# Fitting a nanobody to a DUF739 protein

This site asks a binder to cover a nonpolar patch of helix while also satisfying the charged side chains and backbone groups around it. Polar groups pulled out of water need new partners, so shape and chemistry must be matched together.

The target is a DUF739 domain-containing protein from Eubacteriales: MNKQLLQSYIVKYDGNQKNLAEALGISLSRLNAKMNCYGGAEFTQSEMAFIKARYGLGDEEFNQIFFANLVS

The starting binder is a nanobody (VHH): QVQLQESGGGLVQPGGSLRLSCIASGRIDDADLLGWFRQVPGKERTFVSGINWKRDSTYYVNSVKGRFTISRDRAKNTVYLQMNSLKPEDTAVYYCAAYRIRLRKDYWGQGTQVTVSS

Predicted starting complex, target first:
């Protein structure tokens, strides 16, 4: 996952991580764990779909955020 | 302020269909997102489907792709969710939601019950 790219969209559309966490229905610490991959925390498919819809991401932007470096 | 009113929920057998409607009162801007969430008692609310108000770009969770269709009628300020091939796991309270991008604010309806059982 490209944390820096996701953070840029968070700032643009929500202003901060807390606002995205509230919209997702999770705690800020839970969102932070997912963004930093702490303890194997990951976004669910529902959460990724929500973020795609909320920020109006195209397929390329979505893949760059969540599936970066899939090229060998 | 935006107010959202859902309708169209009910009891249906597996394999059946329902069409949910959500009428928005108040201002909806072209960049805004409208959509549907669902919640099973004792669990967190989860995203189902969304639609961009002007561009008609649609979004779905994988579990409903091919079965649910979101659409909107801008003249009626209404968003629809056509739910086909319903399964018991689709049973939930369905909430209409609007994200007003310029305001950075989410608005929610009161919910409509969908029950899929034999």
């Amino acid at each position: 996952m490209n944390k820096q790219l996701l953070q840029s969209y968070i700032v643009k559309y929500d202003g901060n991580q807390k606002n995205l966490a509230e919209a997702l229905g999770i705690s800020l610490s839970r969102l932070n764990a997912k963004m930093n991959c702490y303890g194997g925390a990951e976004f669910t498919q529902s959460e990724m779909a929500f973020i795609k819809a909320r920020y109006g991401l195209g397929d390329e932007e979505f893949n760059q955020i969540f599936f970066a470096n899939l090229v060998s | 302020q935006v107010q959202l009113q859902e309708s169209g929920g009910g009891l249906v057998q597996p394999g059946g269909s329902l069409r949910l409607s959500c009428i928005a009162s108040g201002r909806i801007d072209d960049a805004d997102l409208l959509g549907w969430f669902r919640q099973v008692p004792g669990k967190e609310r989860t995203f189902v489907s969304g639609i961009n108000w002007k561009r008609d770009s649609t979004y779905y969770v994988n579990s409903v792709k091919g079965r649910f269709t979101i659409s909107r009628d801008r003249a009626k300020n209404t968003v629809y969710l056509q739910m086909n091939s319903l399964k018991p796991e689709d049973t939930a309270v369905y909430y209409c939601a609007a994200y007003r991008i310029r305001l950075r604010k989410d608005y929610w309806g009161q919910g409509t019950q969908v029950t899929v059982s034999s």

Numbering runs sequentially along each chain, without an antibody numbering scheme. Every structure and binding verdict here is a prediction drawn from a modeled interface, not a measurement. Each candidate is made from, and compared with, the incumbent, the best design so far.

## D106G

Binder D106, in CDR3, forms a salt bridge with target R54. What happens when it becomes glycine?

Prediction: The mutation is very harmful, and no reliable pose emerges. Glycine removes the charge and probably loosens the loop too.

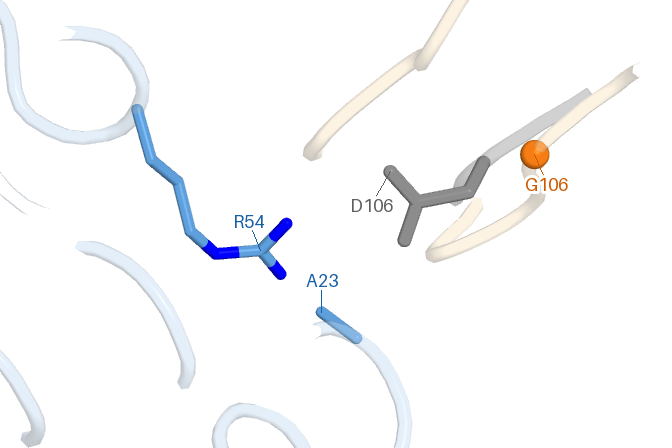
D106G near target A23 and R54, with the old side chain gray, the new one orange and target residues blue. These views use one predicted model apiece and draw its polar contacts as dashes; the text counts only contacts that most of the models share.

## R104A

Binder R104, in CDR3, hydrogen-bonds to the backbone of target K12 and rests against D14. Can alanine stand in?

Prediction: Affinity is expected to decrease sharply. The pose is uncertain, but a methyl group offers neither arginine's reach nor its hydrogen-bond donors.

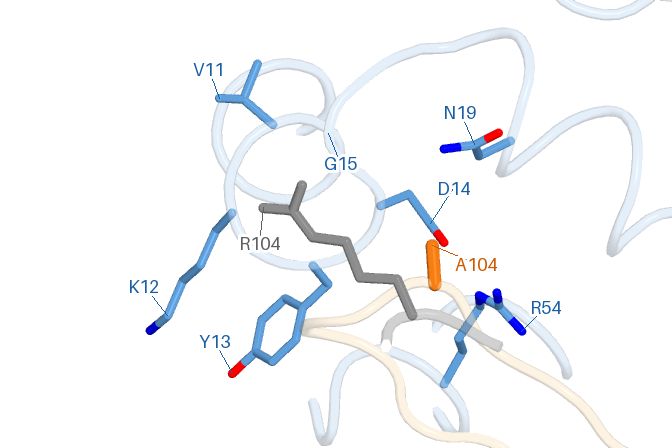
R104A, overlaid on the incumbent's pose, near target K12 and D14.

## Y99W and R104Y

In CDR3, binder Y99 hydrogen-bonds to target Y13's backbone and lies against R54, while binder R104 meets target K12 and D14. How do tryptophan and tyrosine fare in their places?

Prediction: Together they are very harmful, leaving no dependable pose. Either mutation could cost a backbone hydrogen bond, and the blame cannot be divided.

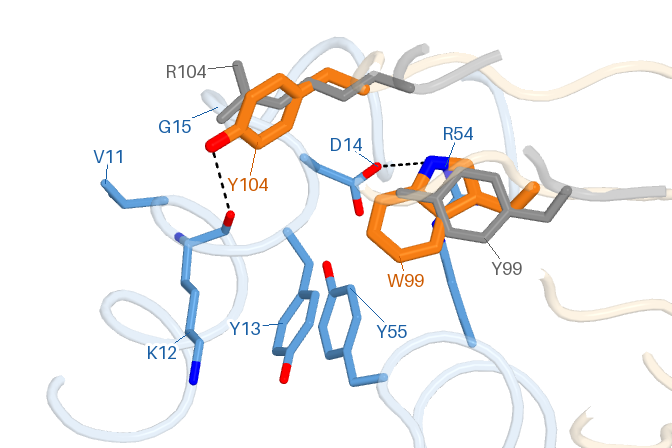
Y99W and R104Y near target K12, Y13, D14 and R54.

## Y99H

Can histidine, a smaller polar ring, replace binder Y99 against target Y13 and R54?

Prediction: The swap is harmless, with modeled affinity about unchanged, and the incumbent stays. H99 touches target F50 and hydrogen-bonds to R54, which binder I101 now also contacts. These gains plausibly offset the lost bond to target Y13.

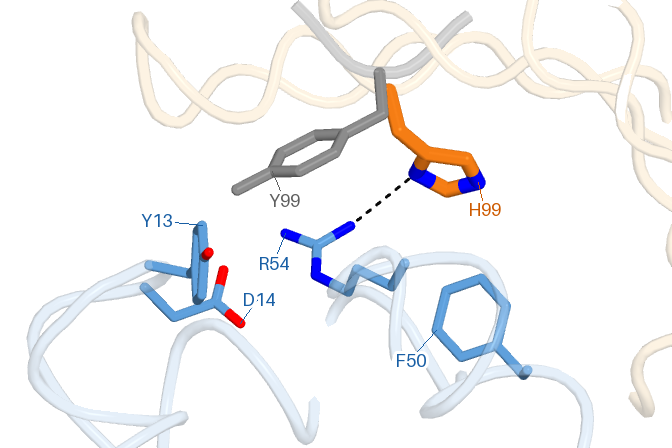
Y99H among target Y13, D14, F50 and R54.

## Y59L and D106Q

Binder Y59, in CDR2, lies against target K52 and A53, and binder D106 pairs with target R54. What do leucine and glutamine do here?

Prediction: Computed affinity decreases steeply, and the placement is unreliable. A ring and a charge disappear together, and either loss could matter.

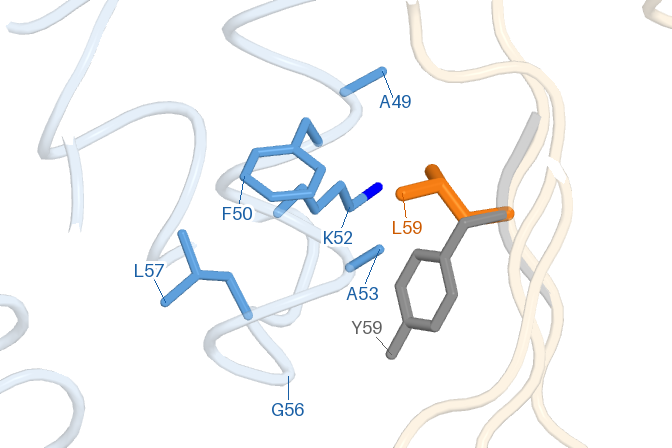
Y59L, overlaid on the incumbent's pose, near target K52 and A53.

## D106A

What if binder D106, the partner of target R54, becomes alanine?

Prediction: This is harmful, though less so than glycine. The pose is doubtful. Alanine restrains the backbone more than glycine does, but still cannot form a salt bridge.

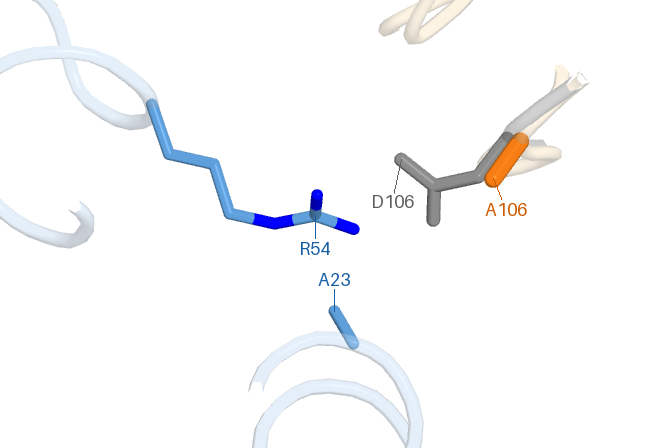
D106A, overlaid on the incumbent's pose, near target A23 and R54.

## D106N

Asparagine has nearly the shape of binder D106. How does it serve opposite target R54?

Prediction: Modeled affinity decreases, and no convincing pose results. Every neutral replacement tried here does worse, suggesting that the negative charge itself matters.

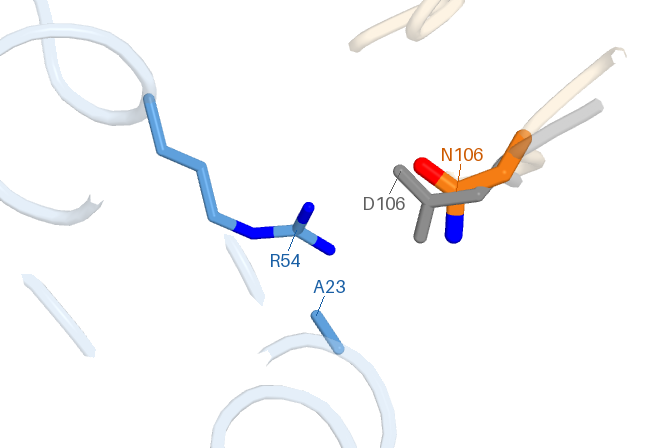
D106N near target A23 and R54.

## Y99E and I101T

Binder Y99 contacts target Y13 and R54, and binder I101, also in CDR3, leans on target Y13. What follows from glutamate and threonine at these positions?

Prediction: The pair is very harmful, with no trustworthy pose. Both mutations shed nonpolar surface, and glutamate might also repel target D14, but their effects cannot be separated.

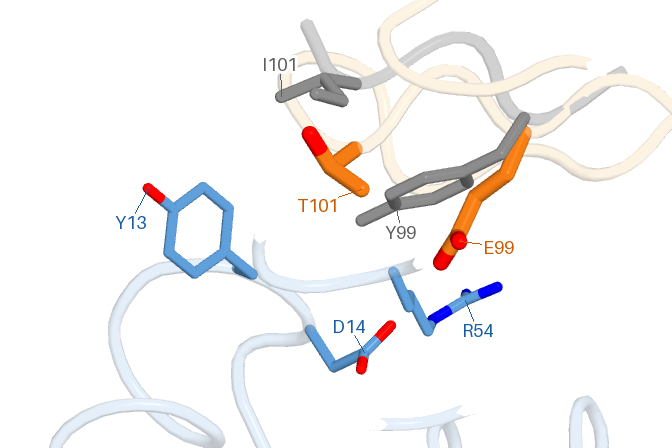
Y99E and I101T, overlaid on the incumbent's pose, near target Y13, D14 and R54.

## Y59M

Can methionine take over from binder Y59 against target K52 and A53?

Prediction: The mutation is harmful, and the binder's position becomes uncertain. A flexible chain may cover this surface less well than a flat ring.

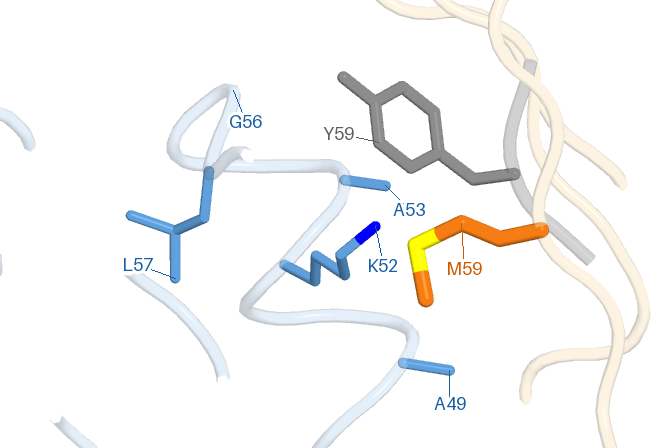
Y59M near target K52 and A53.

## Y99T

Threonine, like tyrosine, carries a hydroxyl. Can it fill binder Y99's role at target Y13 and R54?

Prediction: A large decrease in affinity is expected, with no settled pose. Threonine is probably too short, and it lacks the ring that tyrosine and histidine share.

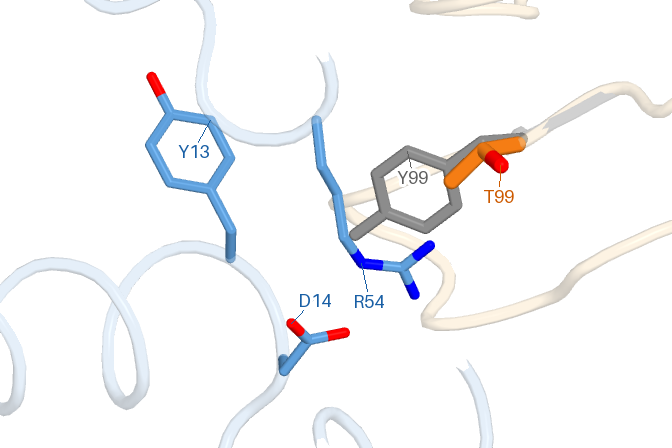
Y99T, overlaid on the incumbent's pose, near target Y13, D14 and R54.

## L33F

Binder L33, in CDR1, touches target A53. What does phenylalanine do there?

Prediction: L33F is helpful and is carried forward in the new incumbent. The ring contacts target F50, A53 and R54. In CDR2, binder N52 gains a hydrogen bond to target A53's backbone and contact with G56, while binder R55 bonds to target G56's backbone. Fuller packing probably helps seat that neighboring loop.

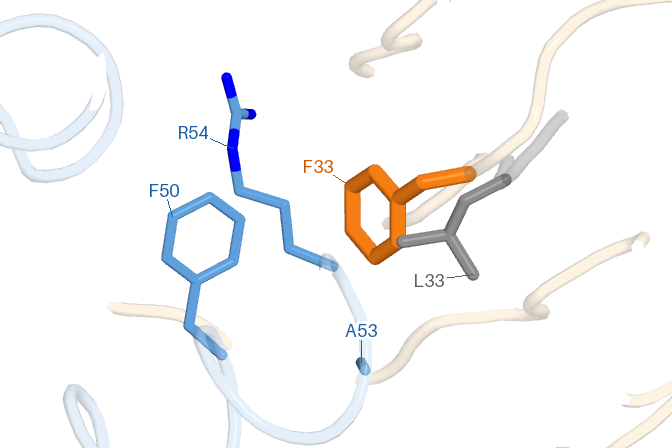
L33F against target F50, A53 and R54.

## N52E and R55H

Binder N52 hydrogen-bonds to the backbone of target A53 and R54. Binder R55 bonds to target G56's backbone and forms a salt bridge with E61, and both residues touch G56. How do glutamate and histidine compare?

Prediction: Computed affinity decreases greatly, and the pose is unresolved. Glutamate cannot donate side-chain hydrogen bonds, and histidine is short and mostly neutral, so either may be responsible.

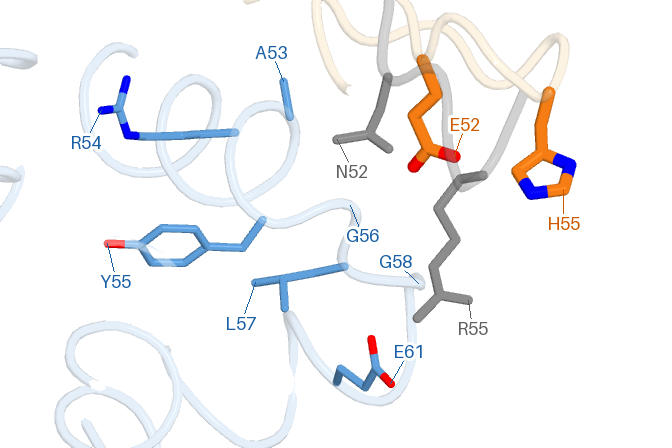
N52E and R55H near target A53, R54, G56 and E61.

## K54Q and Y99R

Binder K54, in CDR2, has no lasting target contact. Binder Y99 meets target Y13 and R54, and in this incumbent also hydrogen-bonds to D14. What if they become glutamine and arginine?

Prediction: The combination is very harmful and yields no credible pose. Arginine at 99 might repel target R54, although neither mutation is tested alone.

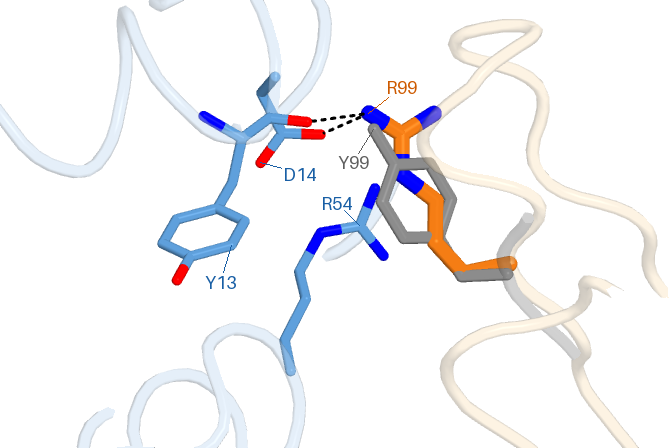
Y99R near target Y13, D14 and R54.

## N52D

Binder N52 bonds to the backbone of target A53 and R54. Can similarly shaped aspartate do the same?

Prediction: Expected affinity decreases markedly, and the pose is in doubt. Backbone carbonyls at a helix end need donors, which would explain why both acidic replacements fare poorly.

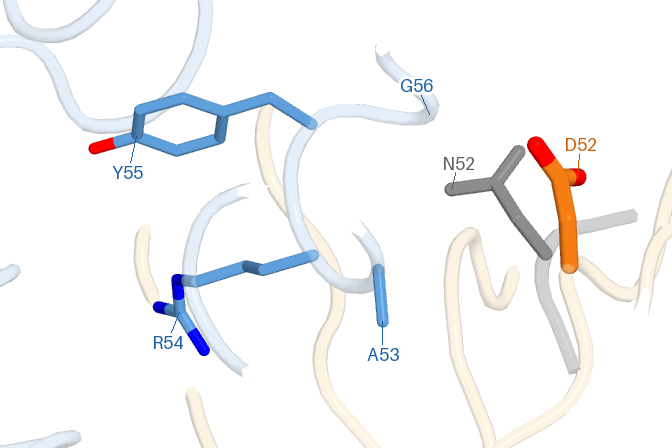
N52D, overlaid on the incumbent's pose, near target A53, R54 and G56.

## Y99I and D106G

Binder Y99 engages target Y13, D14 and R54, and binder D106 pairs with that same arginine. What do isoleucine and glycine bring?

Prediction: They are very harmful, giving no firm pose. D106G alone does comparable damage in the starting design, so this says little about isoleucine.

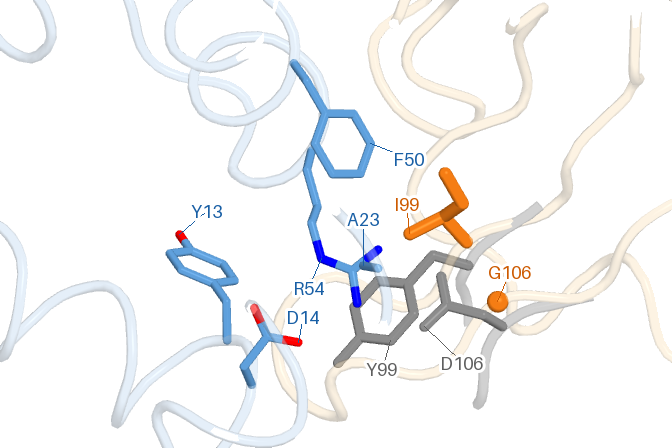
Y99I and D106G, overlaid on the incumbent's pose, near target Y13, D14 and R54.

## K54V

Binder K54 makes no persistent contact with the target. Does valine change anything?

Prediction: K54V is harmless but offers no clear gain, so the incumbent stands. Valine makes no lasting contact either, suggesting that lysine's charge is dispensable.

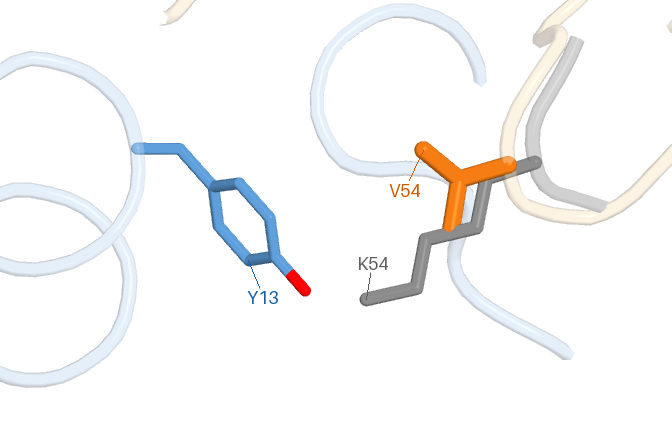
K54V near target Y13.

## D32N and K54R

Neither binder D32, in CDR1, nor binder K54 steadily touches the target. How do asparagine and arginine fare?

Prediction: Modeled affinity increases, and both mutations enter the incumbent. Binder N32 hydrogen-bonds to target R54's backbone, while binder R54 just grazes target Y13. A new donor beside the helix end may help, but neither mutation can be credited alone.

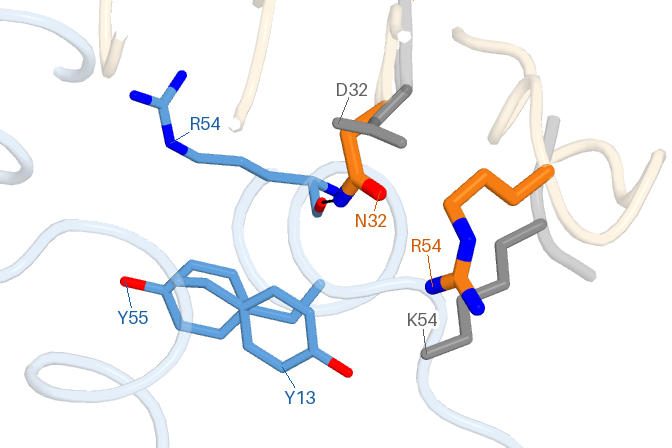
D32N and K54R near target Y13, R54 and Y55.

## R55Y

Binder R55 touches target G56, bonds to its backbone and pairs with target E61. What does tyrosine make of this spot?

Prediction: The mutation is very harmful. The tyrosine finds no stable contact, and binder N52 loses its bond to target A53's backbone. Arginine's reach and charge seem to anchor this part of CDR2.

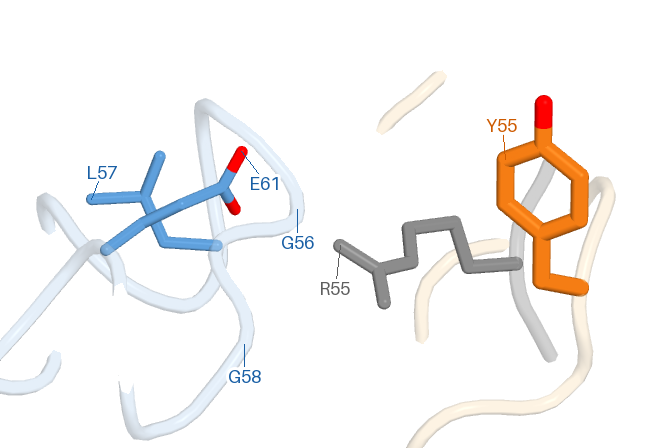
R55Y near target G56, L57, G58 and E61.

## W53V

Binder W53, in CDR2, has no sustained target contact. What happens when it shrinks to valine?

Prediction: W53V is helpful and joins the incumbent. Valine also stays clear of the target, while binder framework residue R45 gains a hydrogen bond to target A23's backbone. Local contacts do not explain the gain.

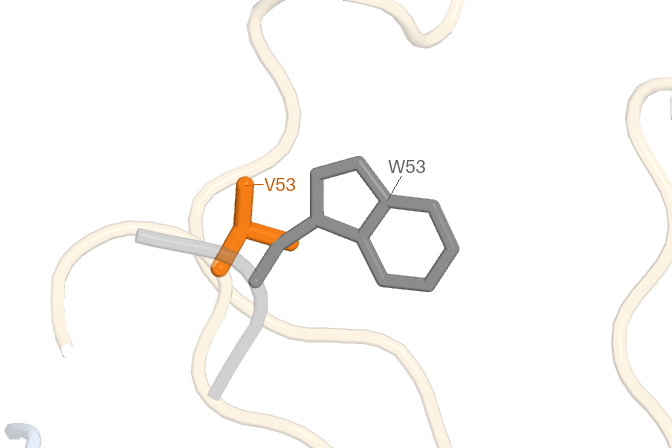
W53V, with no target residue close enough to be drawn.

## The resulting design

The best design carries D32N, L33F, W53V and K54R. Its modeled interface is confident, and its predicted affinity is far above that of the starting design.

Its sequence is: QVQLQESGGGLVQPGGSLRLSCIASGRIDDANFLGWFRQVPGKERTFVSGINVRRDSTYYVNSVKGRFTISRDRAKNTVYLQMNSLKPEDTAVYYCAAYRIRLRKDYWGQGTQVTVSS

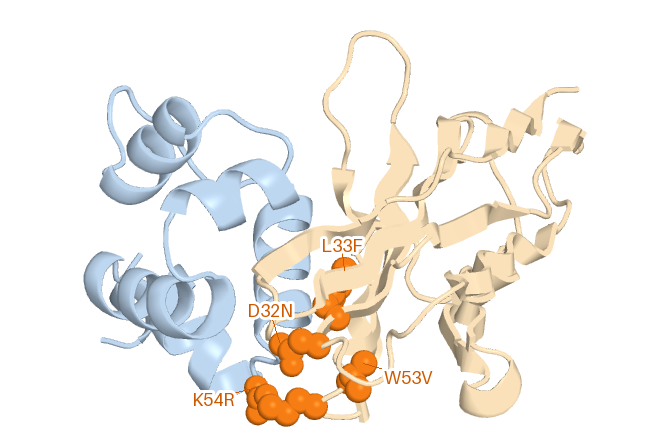
The whole final complex, with the target pale blue, the binder pale orange and the mutated side chains as orange spheres.

## What this target wants from a binder

The predictions favor aromatic cover over target A49, F50, K52 and A53, supplied by binder F33, F37, F47 and Y59. Phenylalanine outperforms leucine at 33, and tyrosine outperforms methionine at 59.

Around target R54, they favor a negative charge at binder 106 and a polar ring, tyrosine or histidine, at 99. Beside these, binder I101 covers target Y13, and long, positive R104 meets target D14.

At the helix end and the following loop, they favor hydrogen-bond donors: binder N52 for the backbone of target A53 and R54, and binder R55 for target G56 and E61. In the final model, binder R54 also bonds to target Y13 and the backbone of Y55, and binder R45 to the backbone of target E22 and A23. Binder N32's bond does not persist there, and binder E44 sits near like-charged target E47, an untested mismatch.

Binder positions 53 and 54 appear to leave room for change. The predictions argue against neutralizing D106, placing an acid at 52, cutting Y99 or R104 down to a small side chain, or trading R55 for a ring.